# Mutating a minibinder against a CspA-family cold shock protein

The target was a cold shock protein (beta-ribbon, CspA family) from Oxalobacteraceae.

Target sequence: MNEGRIKNFDILKGFGFITRPKGKELFFHWTDVKSHHQGAAVLVGALVNFEISEEKPNRAKNVILVT

Starting minibinder: SEDEEIERKLRRFSPARLRFIVAFLGSYRENRAARALARRSDGFSGKAVSSKRGMRKILRLVLRVAERRGDEELIREARRALRRVQ

Every structure and outcome here was computed, and no statement about binding rests on an experiment.

## 1. A23→L

We begin with A23→L, in the binder's second helix, which left predicted affinity essentially unchanged. The alanine had only grazed target H37 and G39, and the leucine grazed target H36 and G39. A larger hydrophobic side chain can help when it has a hollow to fill, but this one apparently found none. The starting design remained the parent.

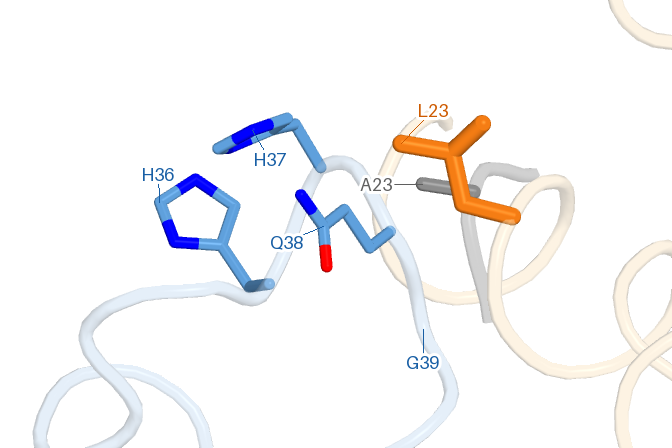
Binder A23→L near target H36, H37, Q38 and G39, with the old side chain in gray, the new one in orange and target residues in blue. These views use one predicted model apiece and draw its polar contacts as dashes; the text counts only contacts that most of the models share.

## 2. L10→Y/F13→Y/L25→M

With L10→Y/F13→Y/L25→M, predicted affinity was far lower. In the parent, binder L10 in the first helix and F13 in the following loop had brushed target L12, while binder L25 in the second helix rested against target I11. The variant could not be placed reliably on the target. Polar hydroxyls and a more flexible methionine may have suited these aliphatic neighbors poorly, but we cannot single out one mutation.

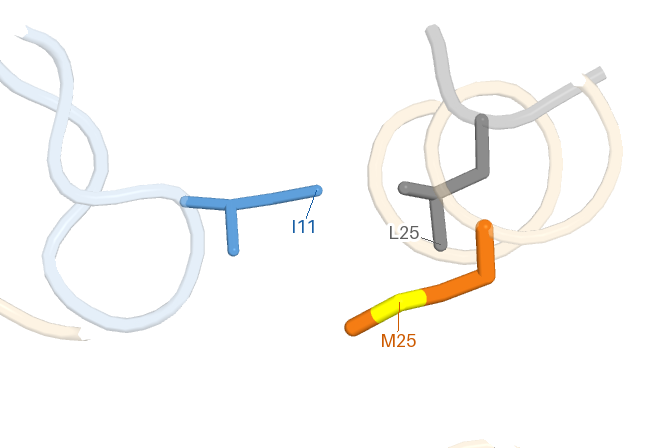
Binder L25→M beside target I11.

## 3. F20→H/I21→Q/S27→A

Predicted affinity was much lower for F20→H/I21→Q/S27→A, all in the second helix. Look at what the old side chains had been doing. Binder F20 sat against target F9, W30 and V33, binder I21 met target I11, and binder S27 had no lasting contact. The variant gave no trustworthy complex. Putting polar groups against that hydrophobic surface is a plausible cause, since they would give up water with little in return.

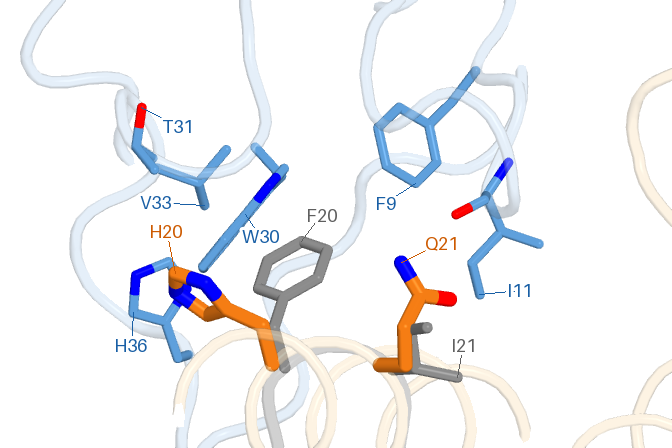
Binder F20→H/I21→Q, with the variant laid onto the parent's pose, near target F9, I11, W30 and V33.

## 4. F13→A/F24→S/L25→F

The combination F13→A/F24→S/L25→F lowered predicted affinity. Binder F24, in the second helix, had covered target F9, I11 and V42, whereas the small, polar serine only skimmed I11 and V42. Binder A13 lost the light touch on target L12, and binder F25 still met target I11.

Elsewhere, binder F20 gained contact with target I11, and binder R17 lost its hydrogen bond to the backbone of target K13. Reduced hydrophobic coverage may have contributed, though the mutations were not separated.

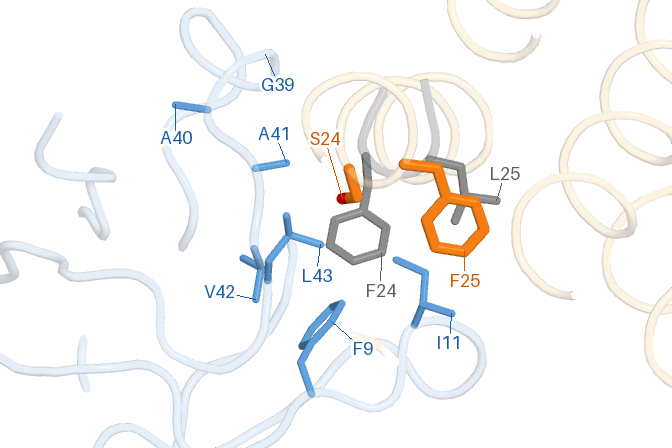
Binder F24→S/L25→F near target F9, I11, V42 and L43.

## 5. F13→V/F20→H/I21→W

For F13→V/F20→H/I21→W, predicted affinity fell steeply. No dependable binding mode emerged, so we have only the old contacts to reason from. Histidine again replaced the binder phenylalanine that lay against target F9, W30 and V33. Tryptophan added considerable bulk where binder I21 had met target I11, and valine shortened the loop residue near target L12. Lost hydrophobic packing and crowding are both possible explanations.

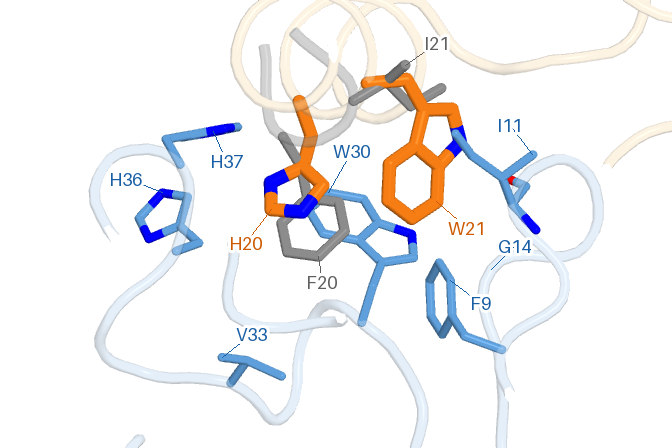
Binder F20→H/I21→W near target F9, I11, W30 and V33.

## 6. F20→Y/A34→I/R35→K

Next came F20→Y/A34→I/R35→K, with far lower predicted affinity. Binder A34 and R35, in the third helix, had been marginal contacts, the first near target G45 and A46 and the second near target V44. The variant's position on the target was uncertain. Tyrosine kept the ring at binder position 20, but its hydroxyl may have been hard to accommodate among target F9, W30 and V33. The bulkier isoleucine could also have interfered.

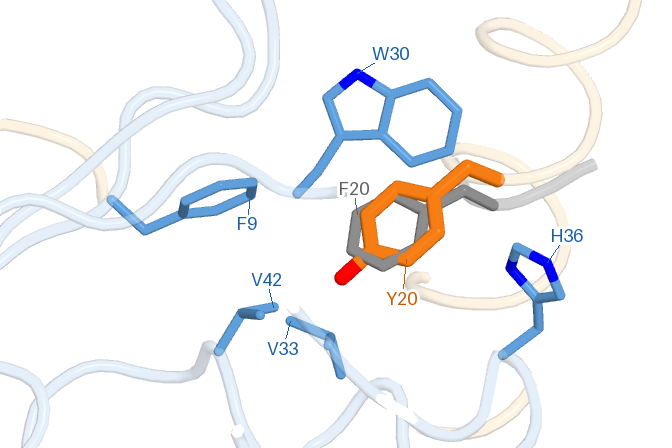
Binder F20→Y among target F9, W30, V33, H36 and V42.

## 7. R17→G

On its own, R17→G gave lower predicted affinity. The arginine, in the binder's second helix, had lain against target W30 and hydrogen-bonded to the backbone of target L12 and K13. Glycine retained only a faint contact with W30, and the binder shifted on the target. Removing the side chain probably cost useful packing against the tryptophan, and glycine also tends to destabilize helices.

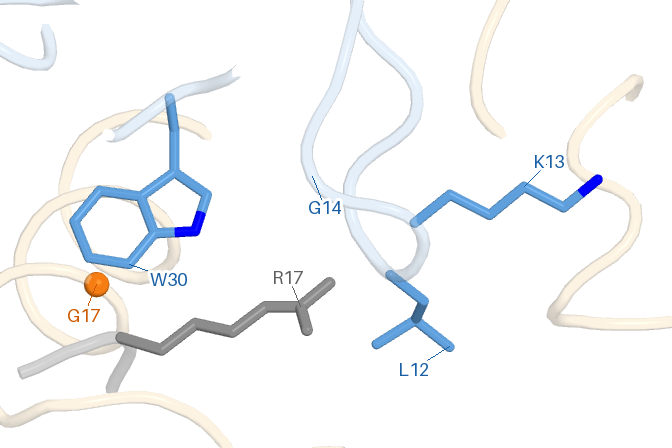
Binder R17→G near target L12, K13, G14 and W30.

## 8. R17→Q

At the same position, R17→Q raised predicted affinity and gave us a new parent. Like glycine, glutamine lacked the hydrogen bonds to the backbone of target L12 and K13. It did, however, stay against target W30, and binder A16 now joined it there.

Taken together, the two substitutions suggest that covering the tryptophan mattered more than those hydrogen bonds. Glutamine is neutral, comfortable in a helix and long enough to lie along an aromatic ring.

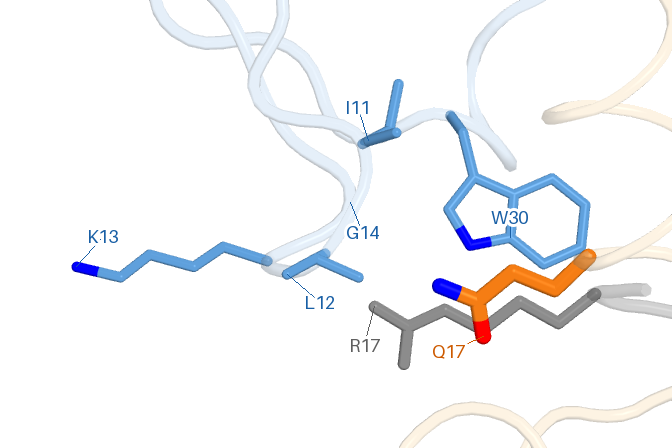
Binder R17→Q near target I11, L12, K13 and W30.

## 9. L25→F

Made on the Q17 parent, L25→F sharply lowered predicted affinity. The phenylalanine met target I11 just as the leucine had, but the whole binder moved. Binder F20 lost target H36, binder E30 lost target L43, and binder N31 gave up a hydrogen bond to the backbone of target V44. The ring was probably too bulky for the existing fit. Notice that a mutation can keep its own contact while disturbing others some distance away.

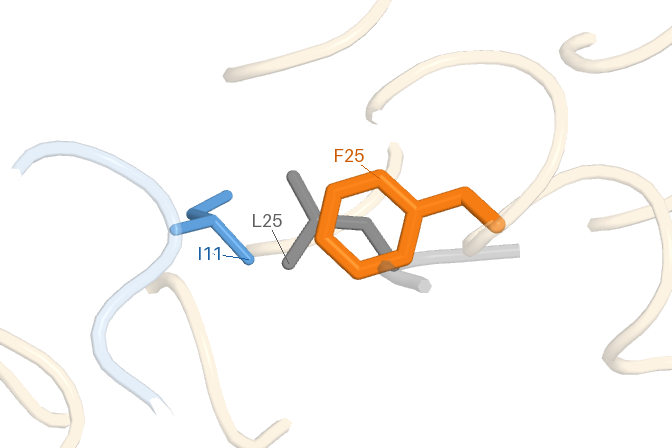
Binder L25→F beside target I11.

## 10. A16→I/S41→Q/F44→M

Predicted affinity dropped a long way with A16→I/S41→Q/F44→M. Binder F44, in the fourth helix, had spread across target R5, I6, K7, V44 and G45, while methionine made no consistent contact. Binder Q41, in a loop, lost the serine's slight contact with target R5, and binder I16 stayed against target W30.

The binder also shifted. Its F24 gained target L43, but its E30 and R35 lost target L43 and V44, respectively. Loss of the broad aromatic contact is a reasonable suspect, though it was not tested alone.

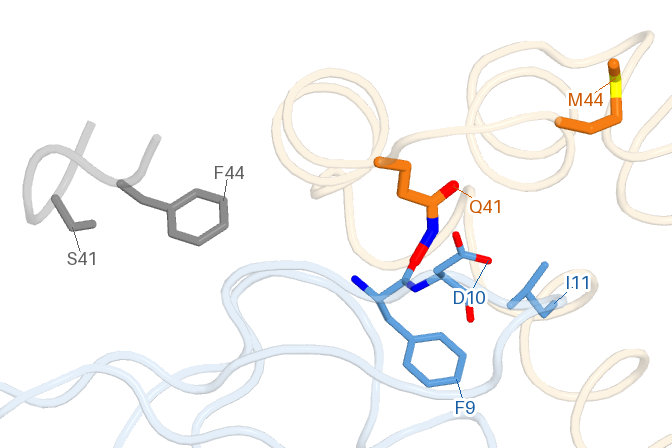
Binder S41→Q/F44→M, with the parent laid onto the new pose, near target F9, D10 and I11.

## 11. S27→A

The single mutation S27→A produced much higher predicted affinity and became the parent. The contacts do little to explain so large a gain. Binder S27 had lightly touched target G39, A41 and L43, the alanine lightly touched target A40 and L43, and binder F20 lost target H36.

Alanine may have stabilized the second helix or removed a poorly satisfied hydroxyl from a nonpolar patch. Recall that this mutation was also in variant 3, where its companions presumably masked any benefit.

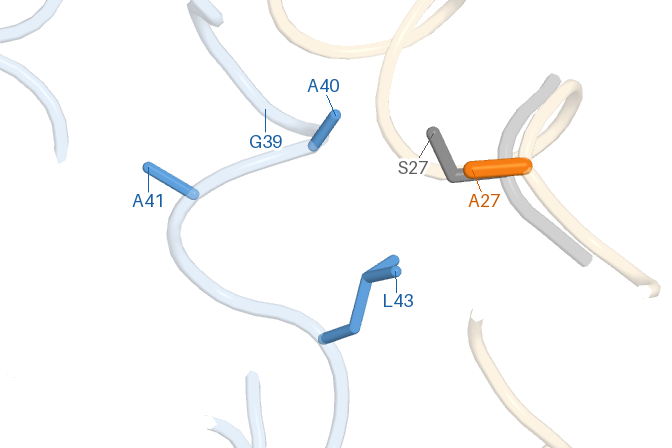
Binder S27→A near target G39, A40, A41 and L43.

## 12. F13→K/F24→V/G43→T

With F13→K/F24→V/G43→T, predicted affinity was higher, and all three mutations were carried forward. Binder K13 kept the phenylalanine's contact with target L12 and added a hydrogen bond to its backbone, a dual role that suits lysine's hydrocarbon stem and amine tip. Binder V24 held on to target G39 and V42 but gave up F9, I11 and L43. Binder loop position 43 made no persistent contact before or after.

The binder settled differently, bringing its L10 onto target L12, its F20 onto target H36 and its A27 onto target G39. Meanwhile, binder R35 left target V44, and binder F44 left target I6 and K7. A smaller, still hydrophobic residue at position 24 may have allowed this rearrangement, but the credit belongs to the set.

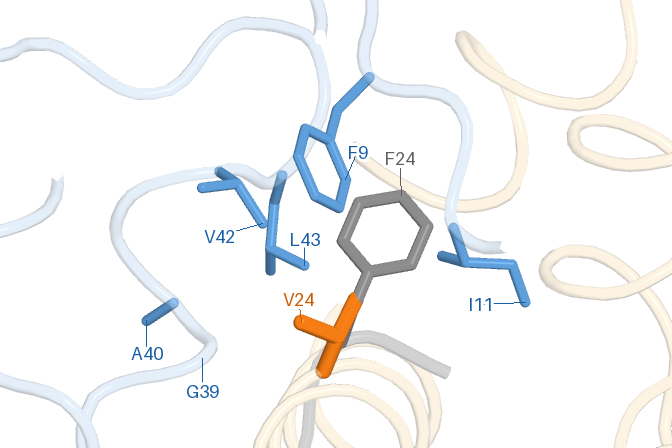
Binder F24→V near target F9, I11, G39, V42 and L43.

## 13. L37→I

L37→I, in the binder's third helix, made no real difference to predicted affinity. Both side chains rested against target V44. They are equal in size and similarly hydrophobic, so this contact seemed indifferent to where the chain branched. The parent kept its leucine.

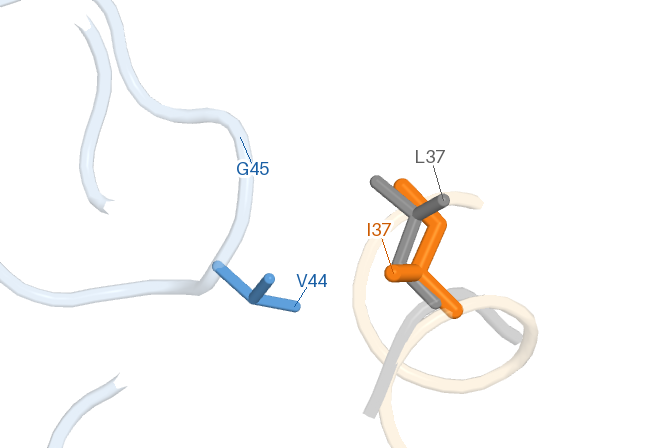
Binder L37→I beside target V44 and G45.

## 14. I21→V

Predicted affinity held about level with I21→V. The shorter side chain only just reached target I11, where isoleucine had made firm contact, but binder V24 now met I11 as well. One hydrophobic neighbor may have compensated for the other. The mutation was not retained.

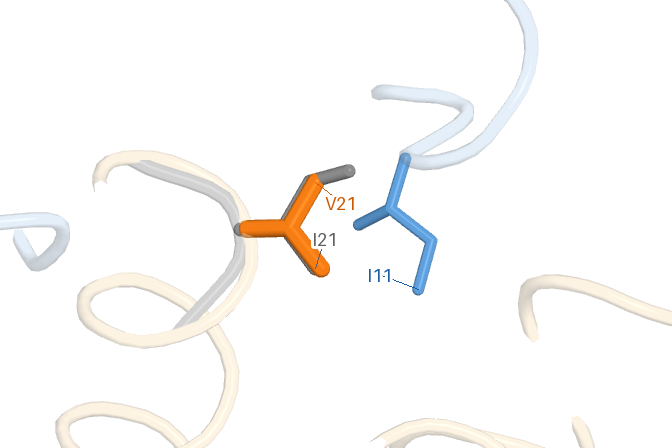
Binder I21→V beside target I11.

## 15. A23→T

A23→T yielded much the same predicted affinity as the parent. Where alanine had skimmed target H37 and G39, threonine leaned on H37 and hydrogen-bonded to the backbone of target H36. Binder A27, however, lost target G39. The gain and loss may have canceled, and an exposed hydrogen bond often adds little because it replaces one to water. As with leucine earlier, there was no advantage, and binder A23 stayed.

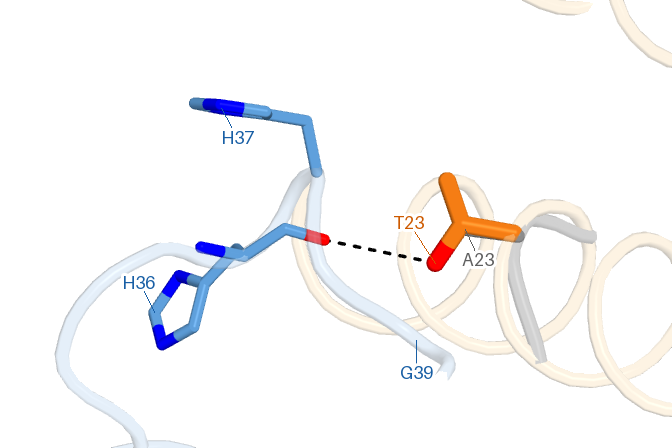
Binder A23→T near target H36, H37 and G39.

## 16. Q17→R/A27→Q/G54→R

Predicted affinity was far lower after Q17→R/A27→Q/G54→R. The restored binder R17 lay against target W30 and hydrogen-bonded to the backbone of target I11, L12 and K13. Binder Q27 kept target G39 and A40 but lost L43. Binder R54, in the fifth helix, brushed target L12 where glycine had made no regular contact.

Although binder V24 gained target I11, binder L10, A16 and Y28 lost target L12, W30 and L43, respectively. The added hydrogen bonds evidently did not make up for the lost packing. That fits the earlier single mutations at positions 17 and 27, though the shares of the loss are unknown.

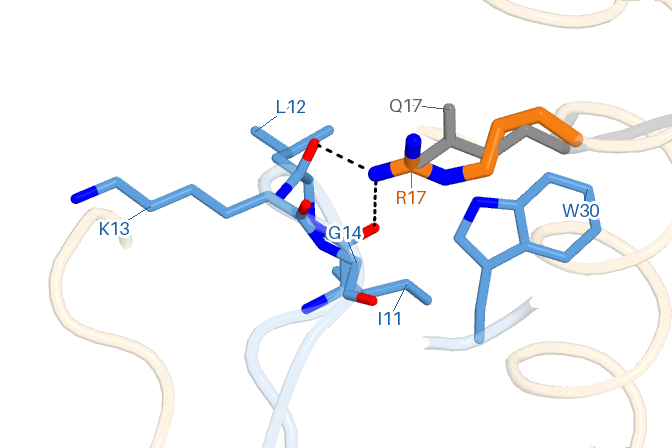
Binder Q17→R near target I11, L12, K13 and W30.

## 17. K13→E/F20→V/F44→I

The variant K13→E/F20→V/F44→I had markedly lower predicted affinity. In the parent, binder F20 reached target F9, W30, V33, H36 and V42, while binder K13 and F44 both met target L12. No credible arrangement was found for the variant. Glutamate cannot donate lysine's hydrogen bond to the backbone, and the smaller branched side chains could hardly cover what the rings had. Any of these changes could have contributed.

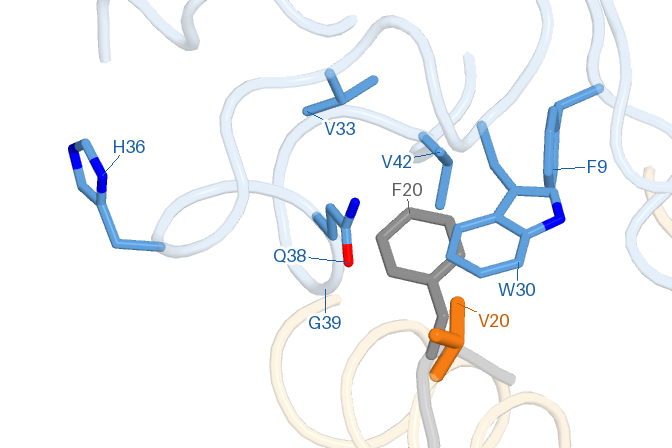
Binder F20→V among target F9, W30, V33, H36 and V42.

## 18. S14→N

S14→N left predicted affinity about where it was. Serine and asparagine, in the loop before the binder's second helix, each made only glancing contact with target W30. Exchanging one small polar residue for another at the rim seemed to matter little, and the parent was kept.

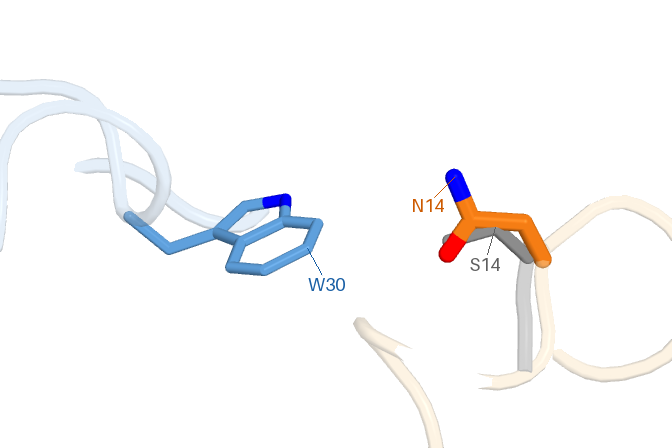
Binder S14→N near target W30.

## What the predictions favor for this target

The best design was variant 12, carrying F13→K/R17→Q/F24→V/S27→A/G43→T. Its predicted affinity was far higher than that of the start, and its interface was modelled with confidence.

Final minibinder: SEDEEIERKLRRKSPAQLRFIVAVLGAYRENRAARALARRSDTFSGKAVSSKRGMRKILRLVLRVAERRGDEELIREARRALRRVQ

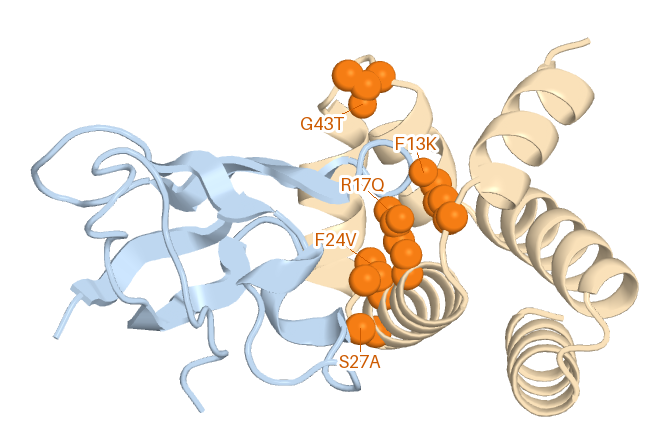
The whole final complex, with the target in pale blue, the binder in pale orange and side chains that differ from the start as orange spheres.

So what does this target want? The predictions favored a largely hydrophobic face centered on the binder's second helix. Binder F20 lay against target F9, W30, V33, H36 and V42. Every variant that replaced it fared badly, although each carried other mutations too. Beside it, binder A16 and Q17 covered target W30, with neutral glutamine preferred over arginine or glycine.

Further along, compact nonpolar residues suited target G39, A40, V42 and L43. Alanine at binder position 27 had the clearest support, and valine at 24 arrived as part of a favorable set. Binder Y28, N31 and A34 also met target L43, and Y28 hydrogen-bonded to the backbone of target V44. Either leucine or isoleucine at binder position 37 served against V44.

The target's loop at I11 and L12 was held mainly by hydrophobic side chains. Binder I21, V49 and I58 met target I11, and binder I6, L10, K13 and F44 met target L12. Binder K13 bonded to the backbone of target L12, and binder S45 to that of target F9 and I11.

The predictions argued against phenylalanine at binder position 25 and glycine at 17, and less directly against polar residues at 20, 21, 24 and 27. Rim positions 14 and 23 tolerated change without gain. Overall, the models favored snug nonpolar packing, and extra bulk or hydrogen bonds did not pay when they disturbed it.